A phenylalanine on a β-strand is the most distinctive residue of the site considered here, on a PilZ domain-containing protein from a Planctomycetota bacterium. Valines and methionines lie nearby, with arginines and other polar residues around them. The binder is a helical miniprotein of 65 residues.

Target sequence: MPRNNPETGEPQMAQNQERRRHPRTSIQDLPITLDGDTPLRVRDLSQSGACFFSETPLRMMTHVRFSFDFPLPDGSNAHAEGEGVVVRCERISPALGHYEVALFFQDLYPGSDRAIRDYLEAVA

Starting binder sequence: MSEKVRRILDELRRRQGELTLEELAELAYRLRQANPMTPEERREQWREFYKIMKEHLRERGIPVQ

Here is the predicted structure of the unmutated complex.
Amino acid sequence: MPRNNPETGEPQMAQNQERRRHPRTSIQDLPITLDGDTPLRVRDLSQSGACFFSETPLRMMTHVRFSFDFPLPDGSNAHAEGEGVVVRCERISPALGHYEVALFFQDLYPGSDRAIRDYLEAVA
Amino acid sequence: MSEKVRRILDELRRRQGELTLEELAELAYRLRQANPMTPEERREQWREFYKIMKEHLRERGIPVQ
């Protein structure tokens, strides 16, 4: 389907400054903690969610409390914490951790939105 | 309920069965960003969103919490 000029023909749903999809950043060496349990390895991160690897499945729509301790370039850490909801859980090879889980960040505790944004900007 | 929130919920209802998980997450993010009123209104908006989303998942045979 032909698209009009990007300056004039974009769909109405995409006219604001933010895109419909949030940028995902592939991440190495970042743990996510769920409900205070053993940290899990993050695959990617955005302002709205994370995908991470788990040895066990998480049921869809499970609510969890999550946290991050983000290493920043100046050697300090930034803490983010909130409540999230499992929105995808797929079986993958055991070499990658058995399951790939996507979590949506429903609520962020104070300062966490800034912490996530600062980290994403630092690793970009 | 604001007009922005209503449009998000209406889109979710109308496109039930057509949305990918990424599109569902995008709608949820838009809801998180839409006109946060009181804590009670915020909880009610999420309750309605999850109700529709759970119905969607159950129709696909996906167990939900």

Every structure and binding outcome below is computed, and none has been measured. The binder initially meets the target through its second and third helices and its C-terminal tail. Substitutions are always in the binder, and each design is compared with the working design, the best obtained up to that point.

## Design 1: position 50

Tyrosine 50 to phenylalanine alters a third-helix residue that rests against the target's Met61, His63 and Val85 and hydrogen-bonds to its Gln106. Predicted binding is essentially unchanged, and the starting sequence is kept. Phenylalanine retains the same neighbours without the hydrogen bond, suggesting that the hydroxyl adds little in this pose.

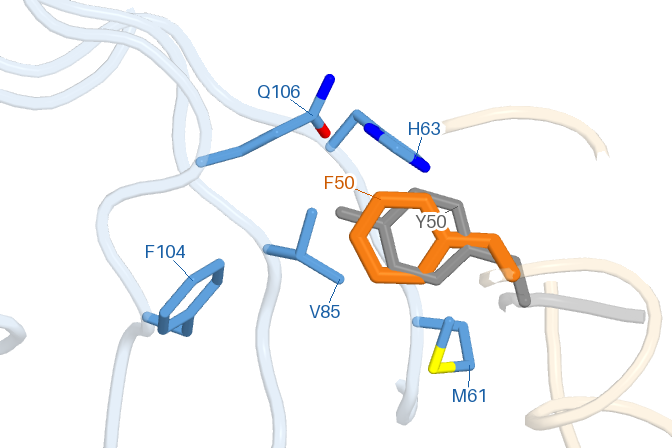
Tyrosine 50 to phenylalanine beside target Met61, His63, Val85 and Gln106, with the old side chain gray, the new one orange and target residues blue. In every panel, a dashed line is a polar contact in that particular model; the discussion ignores those that don't recur across predictions.

## Design 2: position 8

Isoleucine 8 to methionine changes a first-helix residue with no persistent target contact. The substitution is predicted to improve binding greatly, and this becomes the working design.

Met8 also stays off the target, but the binder repositions. Its Leu21 and Glu22 reach the target's Val87, and Glu22 forms a salt bridge with Arg88. Binder Glu26, Ala28 and Arg32 lose contacts with target Arg20, Phe104 and the Gln47 backbone, respectively. The effect is presumably indirect, perhaps through the fit between the binder's helices.

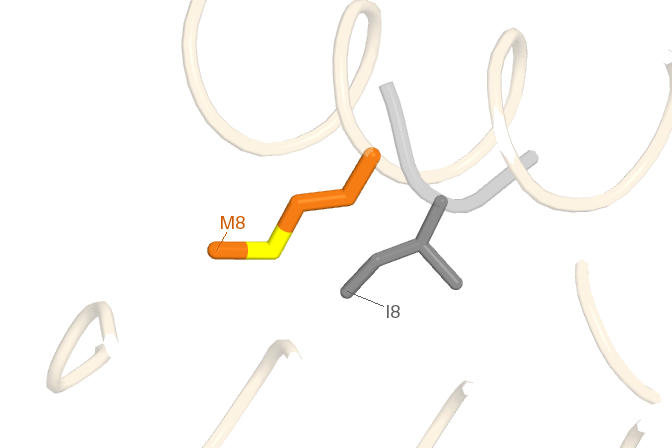
Isoleucine 8 to methionine, with no target residue close enough to be drawn.

## Design 3: positions 22 and 25

Glutamate 22 to alanine is combined with alanine 25 to tyrosine, both in the second helix. The glutamate bridges the target's Arg24 and Arg88 and touches Val87, while the alanine lies against Phe104. Together they are predicted to impair binding severely.

In a shifted pose, Ala22 keeps only the Val87 contact, and Tyr25 spreads over target Val85, Val87 and Phe104. Lost charge pairing, crowding by the ring, or both could be responsible.

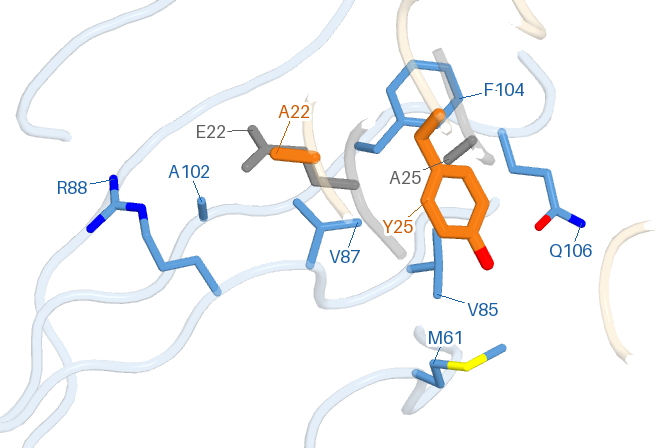
Glutamate 22 to alanine and alanine 25 to tyrosine near target Val85, Val87, Arg88 and Phe104.

## Design 4: positions 50 and 57

Tyrosine 50 to phenylalanine returns alongside leucine 57 to alanine. Here the tyrosine contacts target Met61 and His63, and the leucine, further along the third helix, lies against Met60 and Met61. A large loss of binding is predicted.

Phe50 touches target Met61 and Val85, whereas Ala57 only grazes Met61. Reduced hydrophobic cover of the methionines is the likelier cause, although the phenylalanine was tolerated alone only in the earlier pose.

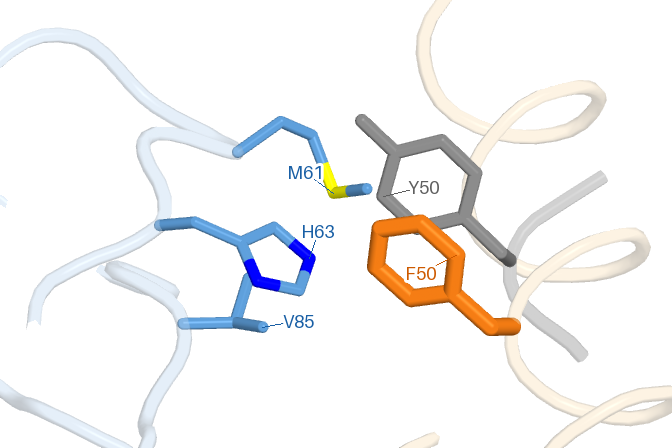
Tyrosine 50 to phenylalanine near target Met61, His63 and Val85.

## Design 5: positions 21 and 29

Leucine 21 to tyrosine and tyrosine 29 to phenylalanine both affect the second helix. The leucine contacts target Met60 and Val87, and the tyrosine sits among His22, Gln47, Ser48 and Phe104. The pair is predicted to impair binding sharply.

No reliable arrangement of the complex emerges. A ring may fit poorly at position 21, or the hydroxyl at 29 may matter among its polar neighbours.

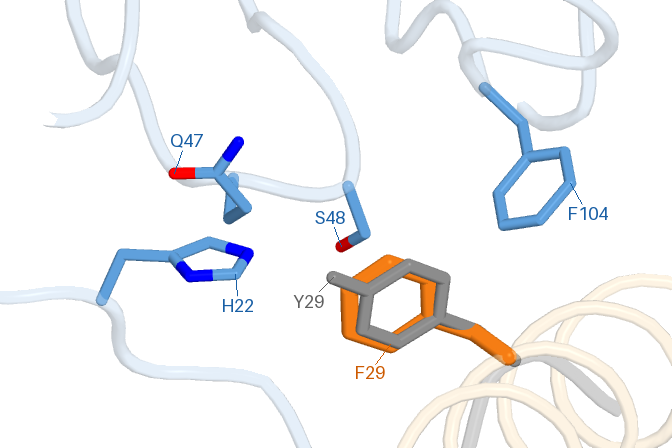
Tyrosine 29 to phenylalanine with target His22, Gln47, Ser48 and Phe104.

## Design 6: positions 45 and 57

Glutamine 45 to leucine, at a third-helix position without lasting target contact, accompanies leucine 57 to alanine, at the target's Met60 and Met61. This design is predicted to impair binding.

The pose moves, and neither new residue holds on to the target. Both designs containing Ala57 lose ground, which points to a need for a larger nonpolar side chain there, though neither isolates it.

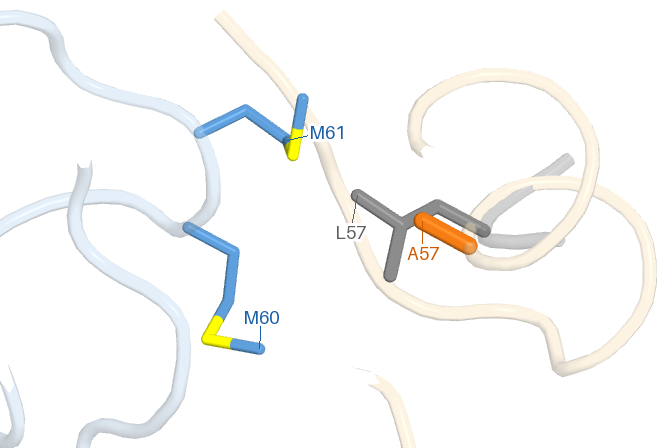
Leucine 57 to alanine beside target Met60 and Met61.

## Design 7: positions 26 and 57

Glutamate 26 to phenylalanine is paired with leucine 57 to methionine. The glutamate, in the second helix, touches target Arg21 and His22 and hydrogen-bonds to Ser48, while the leucine covers Met60 and Met61. Binding is predicted to suffer.

Met57 preserves the leucine's contacts, but Phe26 retains only target His22, which the binder's Tyr29 no longer reaches. An aromatic ring may suit this polar loop poorly, though the methionine could contribute.

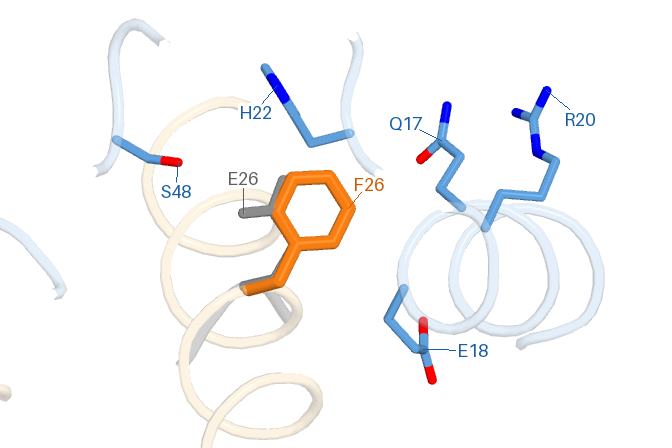
Glutamate 26 to phenylalanine near target His22 and Ser48, with the old binder laid onto the new pose.

## Design 8: positions 53 and 57

Methionine 53 to leucine and leucine 57 to glutamine replace third-helix neighbours that both contact target Met61, with Leu57 also reaching Met60. They are predicted to impair binding greatly.

The binder can no longer be placed with certainty. A polar amide is a plausible mismatch for the methionines, but the branched leucine at 53 may also fit badly.

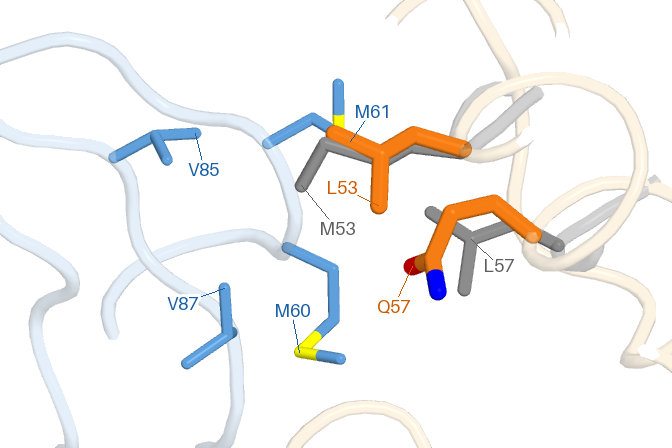
Methionine 53 to leucine and leucine 57 to glutamine near target Met60 and Met61, with the variant laid onto the earlier design's pose.

## Design 9: position 22

Glutamate 22 to tryptophan is made alone, at the residue that pairs with target Arg24 and Arg88. The predicted result is a severe impairment of binding.

The indole lies against target Arg24, Val87 and Ala102 but forms no salt bridge. Added nonpolar surface apparently cannot replace a negative charge between the arginines.

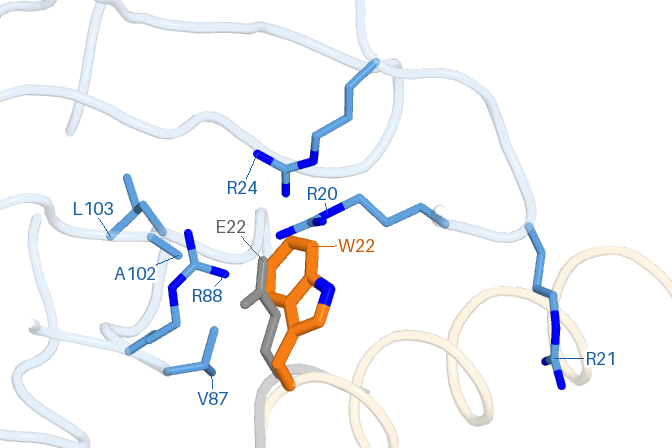
Glutamate 22 to tryptophan among target Arg24, Val87, Arg88 and Ala102.

## Design 10: positions 25 and 64

Alanine 25 to isoleucine enlarges a residue facing target Phe104, and valine 64 to isoleucine enlarges a tail residue that brushes Met61. The combination is predicted to impair binding heavily.

The model finds no dependable pose. Since the tail is only loosely engaged, crowding at position 25 seems the more probable explanation.

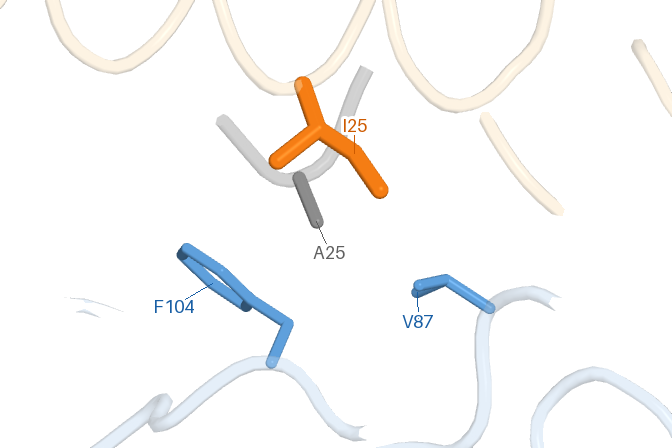
Alanine 25 to isoleucine next to target Val87 and Phe104.

## Design 11: position 32

Arginine 32 to glutamine changes a second-helix residue now only in glancing contact with target Phe104. It is predicted to impair binding.

Gln32 makes no sustained target contact, while the binder's Trp46 gains contact with Phe104 and a hydrogen bond to the Gln106 backbone. These changes do not readily explain the loss.

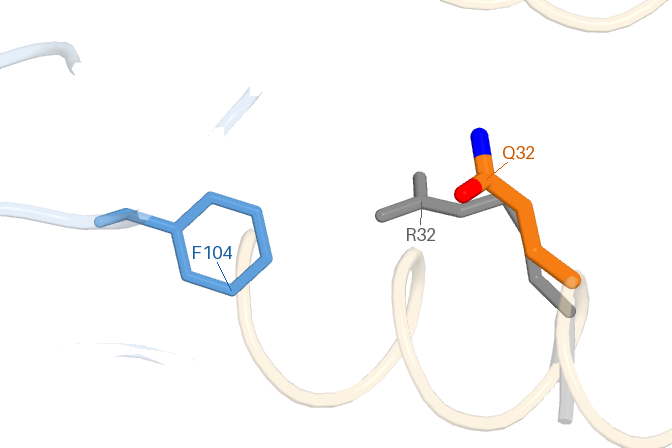
Arginine 32 to glutamine near target Phe104.

## Design 12: position 21

Leucine 21 to valine shortens the side chain that lies against target Met60 and Val87. Though conservative, the substitution is predicted to impair binding greatly.

Valine touches the same residues, but the pose shifts. Its shorter reach may force the helix to resettle, and its β-branching is less favorable in a helix.

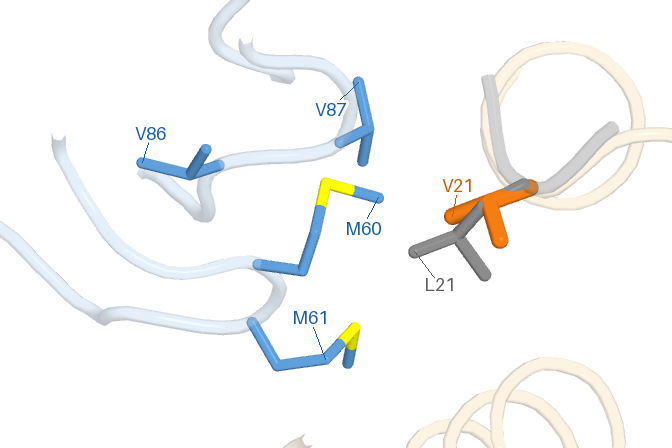
Leucine 21 to valine beside target Met60 and Val87.

## Design 13: position 26

Glutamate 26 to arginine reverses the charge beside target Arg21, His22 and Ser48. Binding is predicted to stay much the same, and the working design is retained.

Arg26 hydrogen-bonds to the target's His22 backbone while approaching the like charge of Arg24. These effects may offset each other, and a negative charge appears dispensable here.

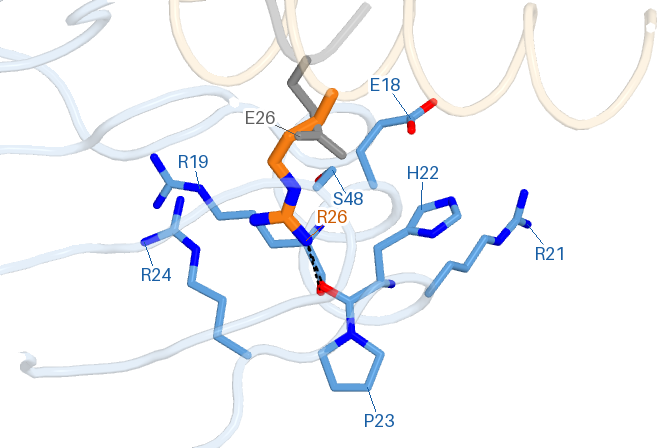
Glutamate 26 to arginine near target Arg21, His22, Arg24 and Ser48.

## Design 14: position 22

Glutamate 22 to aspartate keeps the charge that engages target Arg24 and Arg88 but removes a methylene group. The design is predicted to impair binding severely.

The pose changes and Asp22 has no stable target partner. Charge alone thus seems insufficient, and glutamate's length is probably needed to reach the arginines.

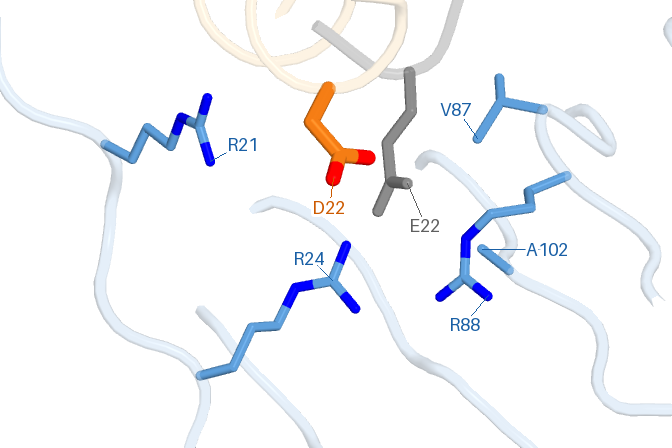
Glutamate 22 to aspartate with target Arg24, Val87 and Arg88.

## Design 15: positions 22 and 26

Glutamate 22 to isoleucine and glutamate 26 to lysine remove the acids facing target Arg24 and Arg88, and His22 and Ser48, respectively. A steep decline in binding is predicted.

The placement of the binder becomes uncertain. Because position 26 tolerates arginine, losing Glu22 is the stronger suspect, perhaps compounded by extra positive charge near the target's arginines.

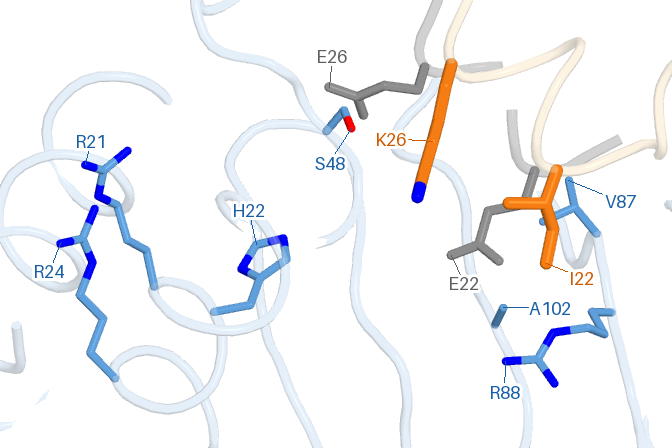
Glutamate 22 to isoleucine and glutamate 26 to lysine near target His22, Arg24, Ser48 and Arg88.

## Design 16: positions 25 and 57

Alanine 25 to tyrosine, facing target Phe104, is joined by leucine 57 to phenylalanine, facing Met60 and Met61. The two are predicted to impair binding greatly.

Phe57 keeps the methionine contacts, but Tyr25 meets target Val87 in a displaced pose. The binder's Glu22 loses Val87 and Arg88, and its Leu21 loses Met60. Bulk at 25 may lever the helix away, although it is never tested alone.

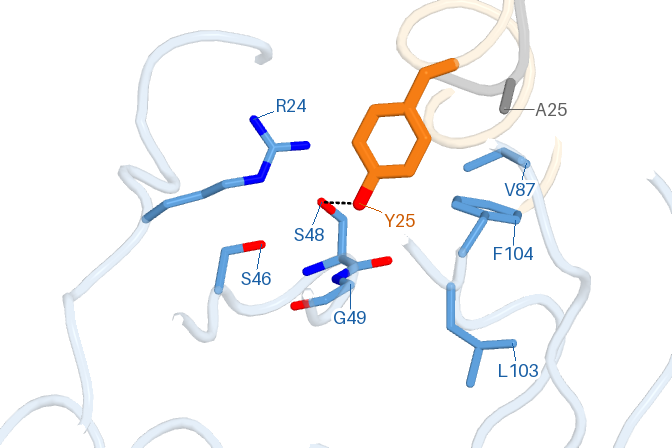
Alanine 25 to tyrosine near target Val87 and Phe104, with the old binder laid onto the new pose.

## Design 17: positions 26 and 46

Glutamate 26 to serine shortens the residue beside target Arg21, His22 and Ser48, and tryptophan 46 to tyrosine replaces a third-helix ring lying against Gln106. The prediction is a large impairment of binding.

The binder shifts and Ser26 falls out of contact. Tyr46 still touches target Gln106 and hydrogen-bonds to its backbone. Either the shorter reach at 26 or the smaller ring at 46 might account for the loss.

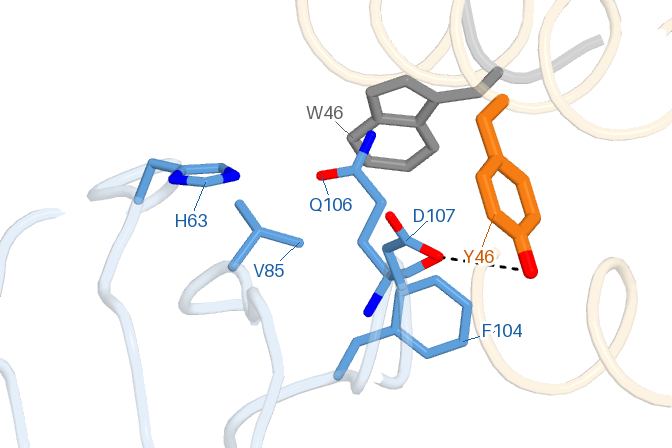
Tryptophan 46 to tyrosine near target Val85, Phe104 and Gln106.

## Design 18: positions 17 and 37

Glycine 17 to proline, at the end of the first helix, is combined with methionine 37 to leucine, in the loop after the second. Neither original residue has a regular target contact. The pair is predicted to improve binding, and both substitutions enter the working design.

The new residues also remain off the target, so contacts offer no explanation. Proline may stiffen the backbone, but its effect cannot be separated from the leucine's.

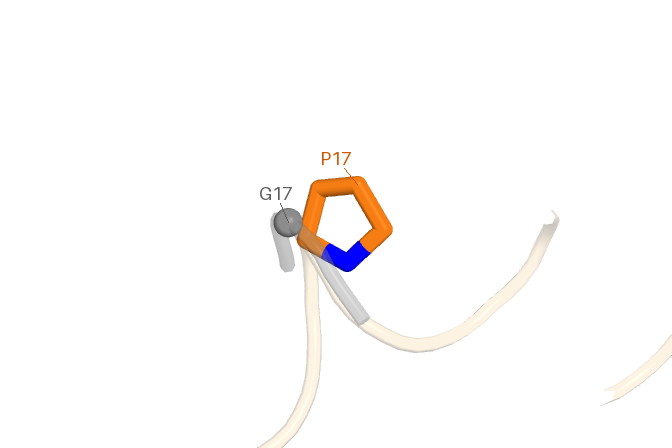
Glycine 17 to proline, with no target residue near enough to be shown.

## Design 19: positions 28 and 32

Alanine 28 to tyrosine and arginine 32 to leucine lie a turn apart on the second helix. The alanine has no consistent target contact, and the arginine skims Phe104. Together they are predicted to improve binding, and both are carried forward.

Tyr28 settles against target Phe104, Leu32 stays clear of the target, and an adjusted pose brings the binder's Glu22 against Ala102. Aromatic contact with Phe104 is a plausible source of the gain, though neither substitution is isolated.

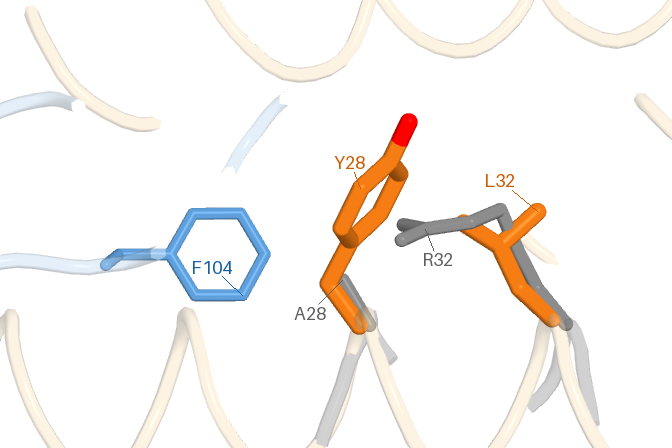
Alanine 28 to tyrosine and arginine 32 to leucine near target Phe104, with the old binder laid onto the new pose.

## The resulting binder and the demands of the site

Design 19 is the best overall, combining Met8, Pro17, Tyr28, Leu32 and Leu37. Its interface is modelled with confidence, and it is predicted to bind far better than the starting binder.

Final binder sequence: MSEKVRRMLDELRRRQPELTLEELAELYYRLLQANPLTPEERREQWREFYKIMKEHLRERGIPVQ

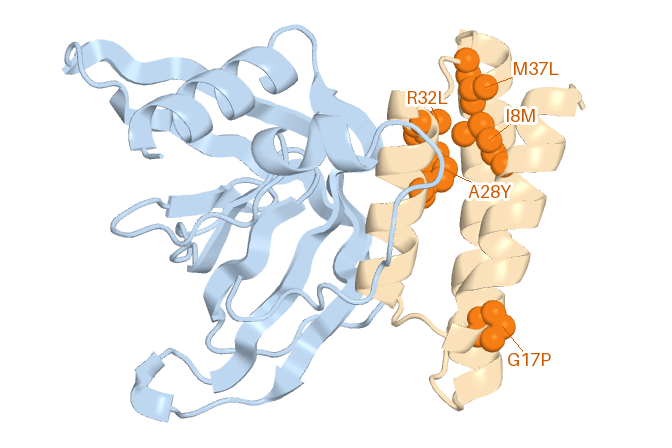
The final complex, with the target pale blue, the binder pale orange and side chains that differ from the start shown as orange spheres.

On the binder's second helix, the predictions most clearly favor glutamate at 22, long enough to bridge the target's Arg24 and Arg88, and leucine at 21, against Met60 and Val87. Around target Phe104 they favor a small alanine at 25 with tyrosines at 28 and 29, though this evidence comes from paired substitutions. Position 26 accepts either long polar residue, glutamate or arginine, and the glutamate finally pairs with target Arg24.

On the third helix, the favored design sets Trp46 against target Val85 and Gln106, with Arg42 hydrogen-bonding to the Gln106 backbone. Its Tyr50, Met53 and Leu57 cover the target's Met61, with Tyr50 also hydrogen-bonding to His63 and Leu57 reaching Met60. Positions away from the interface deserve attention too, as Met8 shows.

The predictions argue against shortening or neutralizing the binder's Glu22 and against shortening Leu21. Less directly, they disfavor bulk at 25 and small or polar side chains at 57.